The target is ureidoglycolate hydrolase.

Target sequence: MSIGSVRALVPTLQTQPLTPEGFAPYGQVIAVPSNPSTSGVSANQGTATRINYVARVDNLRPDSAKANMCVFRSIPRAMPFEMKLIERHLYSTQAFIPMSAESKRYLVIVARNGADDRPDLTTLAAFIATNTQGISYDAGCWHHPMVALDYATDFAVLVHEDNTSDDCHVVDIEPSIMIHTE

Starting minibinder sequence: PSERDARIADPLLQIIADLINKGRYKEAKIYVDELAKYDPEVYKLTLRKYEFVKKNGLKLSFKYD

Structure prediction before any mutation:
Amino acid sequence: MSIGSVRALVPTLQTQPLTPEGFAPYGQVIAVPSNPSTSGVSANQGTATRINYVARVDNLRPDSAKANMCVFRSIPRAMPFEMKLIERHLYSTQAFIPMSAESKRYLVIVARNGADDRPDLTTLAAFIATNTQGISYDAGCWHHPMVALDYATDFAVLVHEDNTSDDCHVVDIEPSIMIHTE
Amino acid sequence: PSERDARIADPLLQIIADLINKGRYKEAKIYVDELAKYDPEVYKLTLRKYEFVKKNGLKLSFKYD
């Protein structure tokens, strides 16, 4: 007979690789596209290629919220990962761009907003991203805080805030959901 | 629950998970309801999680499987 956590059944979700197509309902992937020479424009007298508008940057409180470029340092977590909460920034996009030389992978967990103004867990998705991929969440997209895998990972973060409670709304996920890699 | 009842309840949990993960919710519910005979507390917890995963299209498994 099993005693403790091994005996209990828990809700689970499998991860998938991060792709722009799979992430499109939640936001944009910040990365070099498959065809950079056809997707971008020549710059710096032919020594660079610029790919414009890879992600939206929106401030839905322009009279009060200011751009905040900050750094998020995440310690590594083990898989499977137990998700107990989800949050949203209703009035801003939020970009995360990895910048640690040692990082390899990180976990992105997202859901769309439901008709009841709560997370629509039928849209819950989990992605494994590489250190060559950043993301931007659309304003109001539900997401778990960034979860580094393998190594500690620093992220450059861009978000608009006015330092009120409307900067971030959090809901608990009960029962918790275990996130499994393939 | 008695040792005998726990030995019966544990295989039921595996059957429930397998059926839910195949989308066979009505069949899984029969086994969820059987848990009440052997371990009423596990039954209550499993029923809540069954309804949760059925509603949300999630799977069930043991925590560290």

All structures and binding outcomes described here come from computation, and none has been measured.

In the starting binder, V42 and N56 lie on helix 3, where V42 grazes target R7 and N56 rests against target L121. K59, on the binder's strand, pairs its backbone with target T12. With this design as the reference, how does the mutant V42Y/N56Y/K59W fare?

Result: It is predicted to impair binding, so the reference stays. Y42 hydrogen-bonds to the backbone of target R7, Y56 adds target T122, and W59 lies against target T12 and Q14, while binder K63 loses target V10. These changes, mostly gains, do not explain the setback.

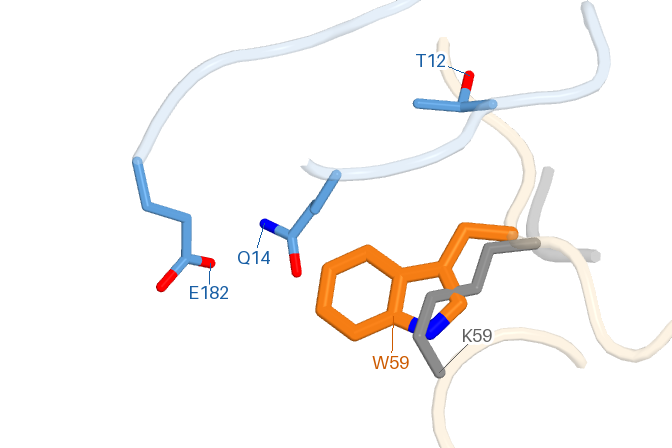
K59W is shown near target T12, Q14 and E182, with the old side chain gray, the new one orange and target residues blue. In every panel, a dashed line is a polar contact in that particular model; the text goes by what most predictions agree on, which may be fewer bonds.

On binder helix 3, R48 has no lasting target contact, K49 hydrogen-bonds to the backbone of target L9 and touches P175, and N56 meets target L121. What does R48K/K49I/N56L do?

Result: The replacements are predicted to impair binding and are dropped. K48 remains unengaged, I49 touches target P11 and P175, and L56 adds target T122, while binder L60 loses P11. An isoleucine side chain cannot donate a hydrogen bond, so the missing link to target L9 is a plausible cause.

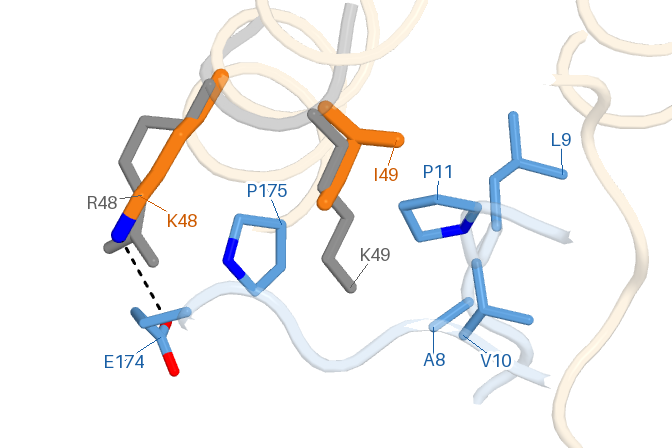
K49I and R48K are shown with target A8 through P11, E174 and P175.

Binder K49 bonds to the backbone of target L9, while strand residue K63 touches target V10 and M178 and forms a salt bridge with E82. What follows from K49H/K63V?

Result: This pair is predicted to improve binding, and the mutant becomes the reference. H49 keeps the hydrogen bond and contacts target V10, P11 and P175. V63 gives up the salt bridge but pairs its backbone with target R7 and A8. Valine's preference for strands may help extend the sheet shared by the two proteins, though neither replacement is tested alone.

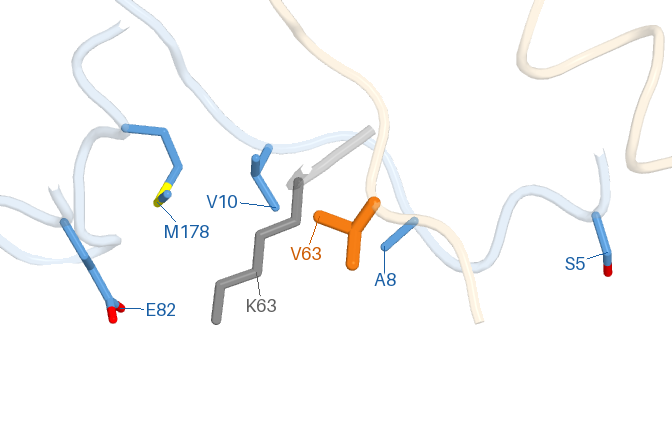
K63V is shown with target S5, A8, V10, E82 and M178.

Q14, on binder helix 1, only brushes target V6, and Y64, on the binder's strand, sits against that same valine. How does Q14F/Y64I compare with the reference?

Result: Predicted binding is essentially unchanged, and the reference is kept. F14 finds no stable partner, and I64 only skims target S5, V6 and R7. The tyrosine's contact seems to be dispensable in this setting.

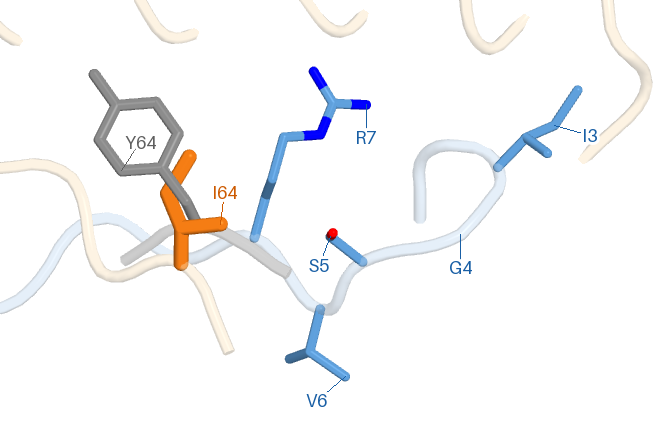
Y64I is shown beside the target stretch from I3 to R7.

Binder N56 touches target L121, and S61 pairs its backbone with target V10 while touching T12. The binder's terminal D65 makes a backbone hydrogen bond with target S5 and a salt bridge with R7. What is the effect of N56Y/S61L/D65N?

Result: The mutant is predicted to bind about as well as the reference and is not adopted. Y56 and L61 preserve the old contacts, whereas N65 has only glancing contact with target G4, S5 and V6. The terminal salt bridge may be worth little, unless the other replacements offset its loss.

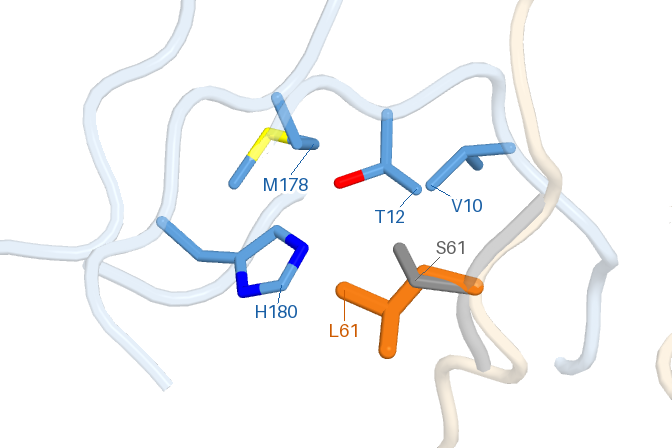
S61L is shown with target V10, T12, M178 and H180.

L58, in the loop leading to the binder's strand, nestles against target L13 and I177, near the contact between binder N56 and target L121. What happens with N56M/L58Y?

Result: The pair is predicted to impair binding severely, and the reference stands. M56 adds target T122. Y58 leaves target L13, contacts P11, L121, L124 and I177, and hydrogen-bonds to the L121 backbone. Binder F52 also loses target I177, which suggests that the large ring disturbs packing that leucine fits well.

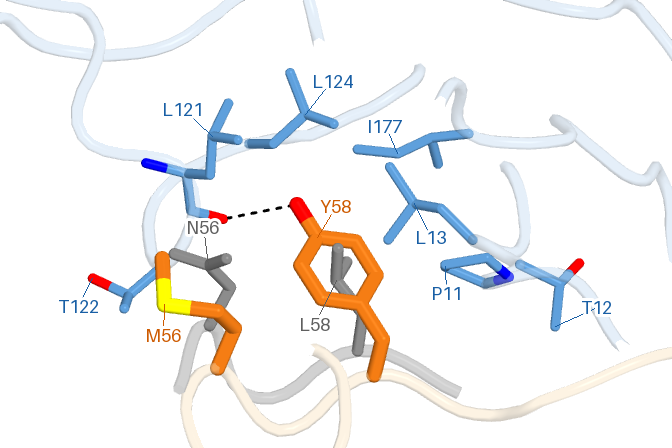
L58Y and N56M are shown among target P11, L13, L121, T122, L124 and I177.

Binder V42 lightly touches target R7, N56 leans on target L121, and L58 reaches target L13 and I177. Where does V42Q/N56T/L58V rank?

Result: Far below the reference: it is predicted to impair binding greatly and is discarded. Q42 bonds to the backbone of target R7, and T56 retains L121. V58 touches target P11 in place of L13 and I177. Valine is probably too short to reach that hydrophobic patch, although the other replacements may share the cost.

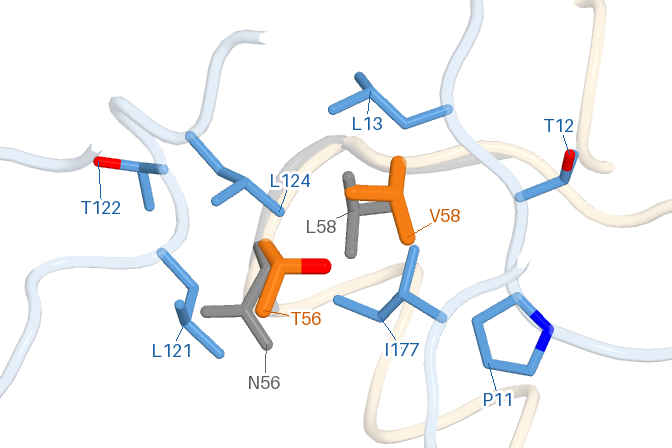
L58V and N56T are shown with target P11, L13, L121 and I177.

Binder H49 hydrogen-bonds to the backbone of target L9 and touches V10, P11 and P175. Farther along helix 3, N56 meets target L121. How does H49M/N56Y perform?

Result: It is predicted to impair binding, so H49 and N56 remain. Y56 still touches target L121, and M49 keeps P11 and P175 but loses V10 and the bond to L9. N56Y has already appeared in a neutral mutant, so suspicion falls on M49, which lacks a side-chain donor just as isoleucine does.

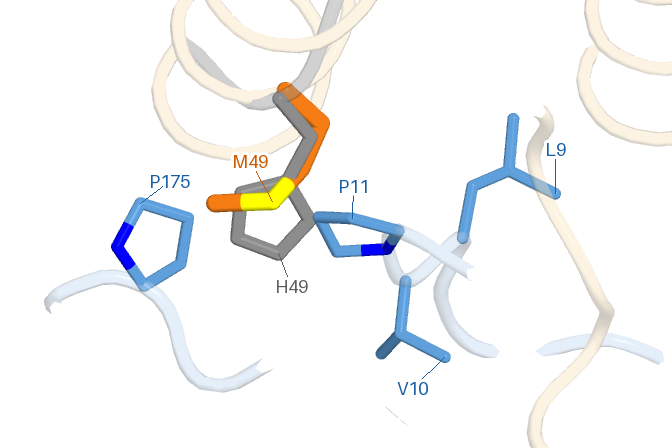
H49M is shown with target L9, V10, P11 and P175.

A17, on binder helix 1, touches target L9, while F52, on helix 3, sits among target P11, L121, P175 and I177. What comes of A17W/F52Y?

Result: Little changes in predicted binding, and the reference holds. W17 still meets target L9, and Y52 keeps the same neighbors while adding a hydrogen bond to the backbone of target P175. A hydroxyl must shed water to make such a bond, which may cancel the benefit.

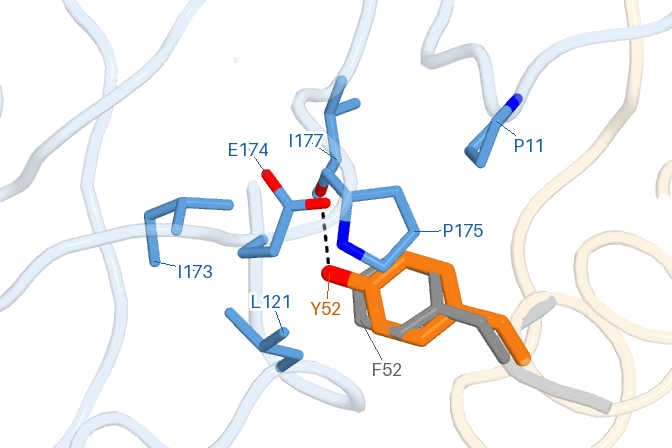
F52Y is shown with target P11, L121, P175 and I177.

I16, on binder helix 1, contacts target L9, and F62, on the binder's strand, contacts target V6 and L9. What does I16H/F62A do to the design?

Result: Together the replacements are predicted to improve binding, and both enter the reference. H16 keeps target L9, while A62 touches only V6. On helix 1, binder D10 now meets target S5 and binder Q14 settles against target V6. Removing the bulky ring may let this target segment lie closer to the helix, but a contribution from H16 cannot be excluded.

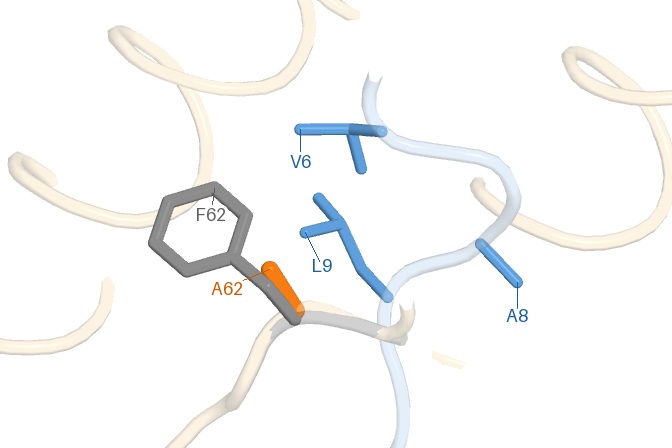
F62A is shown beside target V6, A8 and L9.

Binder N56 rests on target L121, and K59 pairs with target T12 through its backbone. How does N56W/K59T turn out?

Result: The mutant is predicted to leave binding about the same, and neither replacement is kept. W56 spreads over target D120, L121 and T122. T59 retains the pairing, and both it and binder S61 add hydrogen bonds to target T12. These extra contacts bring no evident gain, perhaps because they lie at the edge of the interface.

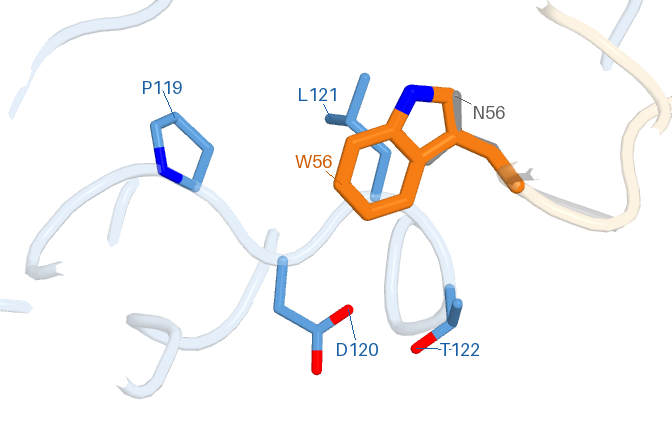
N56W is shown with target P119, D120, L121 and T122.

On the binder's strand, L60 lies against target L9 and V10, while V63 pairs with the backbone of target R7 and A8 and touches V10. What is expected of L60F/V63R?

Result: This mutant is predicted to impair binding sharply and is set aside. F60 and R63 keep the same partners, so the contacts do not account for the drop. Phenylalanine may fit the space poorly, or arginine may support the strand less well than valine.

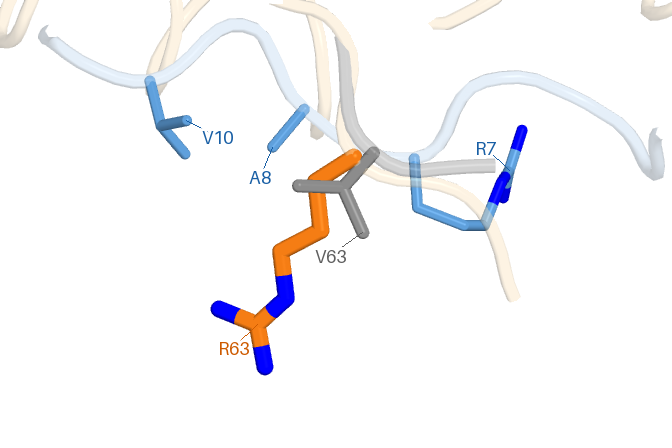
V63R is shown with target R7, A8 and V10.

V53, on binder helix 3, touches target P11. Binder S61 pairs with target V10, touches T12 and hydrogen-bonds to H180, and binder D65 bonds to target S5 and forms a salt bridge with R7. How does V53A/S61M/D65N fare?

Result: The combination is predicted to impair binding heavily, leaving the reference in place. A53 loses its hold on the target. M61 trades the H180 bond for packing against target V10 and M178, and N65 trades the salt bridge for another bond to target S5. An earlier mutant tolerates S61L with D65N, so the lost P11 contact is a likely contributor.

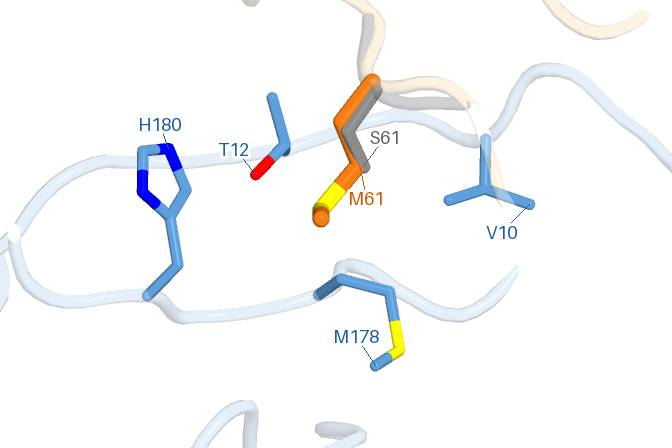
S61M is shown near target V10, T12, M178 and H180.

Binder L60 contacts target L9 and V10, and A62, on the same face of the strand, contacts target V6. What is the outcome of L60H/A62F?

Result: These replacements are predicted to impair binding by a wide margin and are not retained. H60 and F62 each touch only target L9, and binder D10 and Q14 lose their contacts with the target's S5 and V6 segment. This reversal supports the idea that a ring at 62 keeps that segment from helix 1. A polar histidine may also suit the hydrophobic site at 60 poorly.

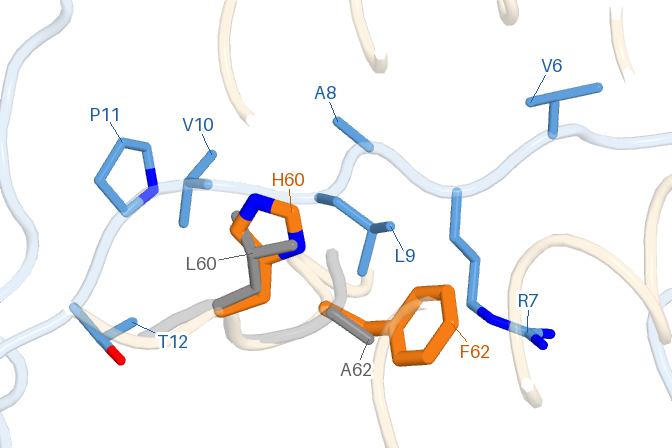
L60H and A62F are shown along the target stretch from V6 to T12.

Binder D10 touches target S5 and hydrogen-bonds to the backbone of V6, while binder V53 sits against target P11. What does D10S/V53A yield?

Result: It is predicted to impair binding, and the reference is unchanged. S10 reproduces the aspartate's contacts, but A53 again falls out of touch with target P11. Elsewhere, binder L13 and V63 gain target R7, binder L60 loses target V10, and binder S61 loses target H180. The shortened side chain at 53 is the likelier cause.

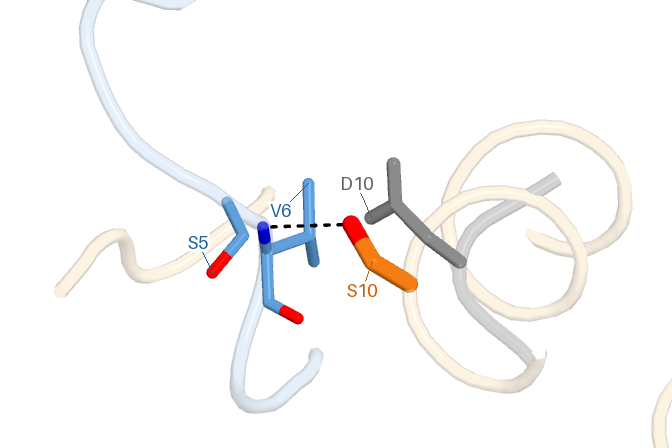
D10S is shown with target S5 and V6.

Along binder helix 1, D10 engages target S5 and the V6 backbone, Q14 touches target V6, and I20 has no persistent target contact. How does D10S/Q14L/I20V compare?

Result: The mutant is predicted to improve binding and becomes the reference. S10 and L14 keep the same partners, and V20 stays clear of the target. Binder V63 gains target R7 and D65 adds a bond to target S5, while binder L60 loses target V10 and S61 loses target H180. Leucine plausibly suits the nonpolar V6 better than glutamine does, but its effect is not isolated.

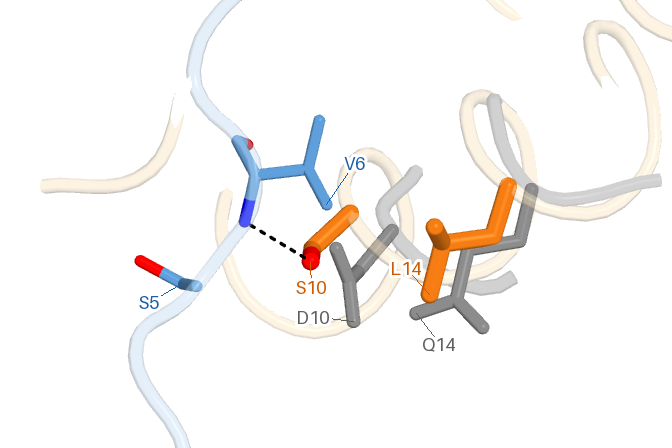
D10S and Q14L are shown beside target S5 and V6.

Binder A17 and L60 both touch target L9, and binder L58 lies against target L13 and I177. What happens with A17R/L58V/L60F?

Result: The set is predicted to impair binding and is not carried forward. R17 keeps target L9, F60 adds target V10, and binder S61 gains a bond to target T12. V58 again exchanges target L13 and I177 for P11, a probable cost. The drop is milder than in the earlier mutants containing L58V or L60F, so the accompanying residues seem to matter too.

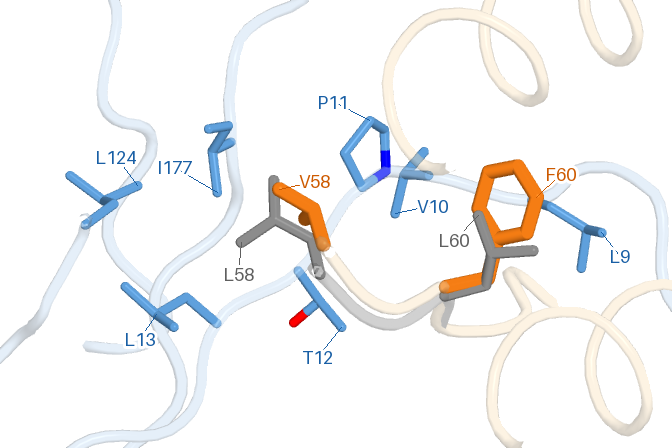
L60F and L58V are shown with target L9, V10, P11, L13 and I177.

The best design of the series carries D10S/Q14L/I16H/I20V/K49H/F62A/K63V. It is predicted to bind far better than the start, and its interface is modelled with confidence.

Final sequence: PSERDARIASPLLLIHADLVNKGRYKEAKIYVDELAKYDPEVYKLTLRHYEFVKKNGLKLSAVYD

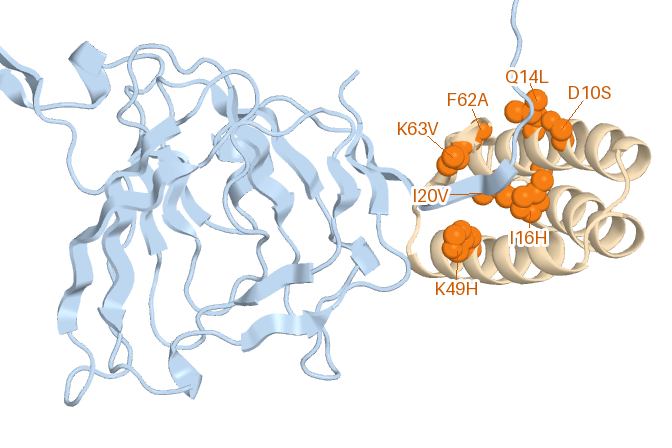
The whole final complex is shown with the target pale blue, the binder pale orange and side chains that differ from the start as orange spheres.

The predictions favor a binder whose residues 59, 61, 63 and 65 pair through their backbones with the target between S5 and T12, with valine at 63 and a small alanine at 62. Helix 1 covers target V6 and L9 using binder L13, L14, H16 and A17, and binder S10 bonds to the V6 backbone. On helix 3, position 49 does best with a side chain that can hydrogen-bond to the backbone of target L9, such as histidine. An aromatic ring at 52 and valine at 53 cover target P11. Leucine is favored at 58, against target L13 and I177, and at 60, against target L9.

Because every mutant combines replacements, the preferences at single positions are inferences. Within that limit, the predictions argue against nonpolar residues at 49, alanine at 53, tyrosine or valine at 58, and rings at 60 or 62. They also show no benefit from adding bulk at 56 or a hydrogen bond from 42 or 52.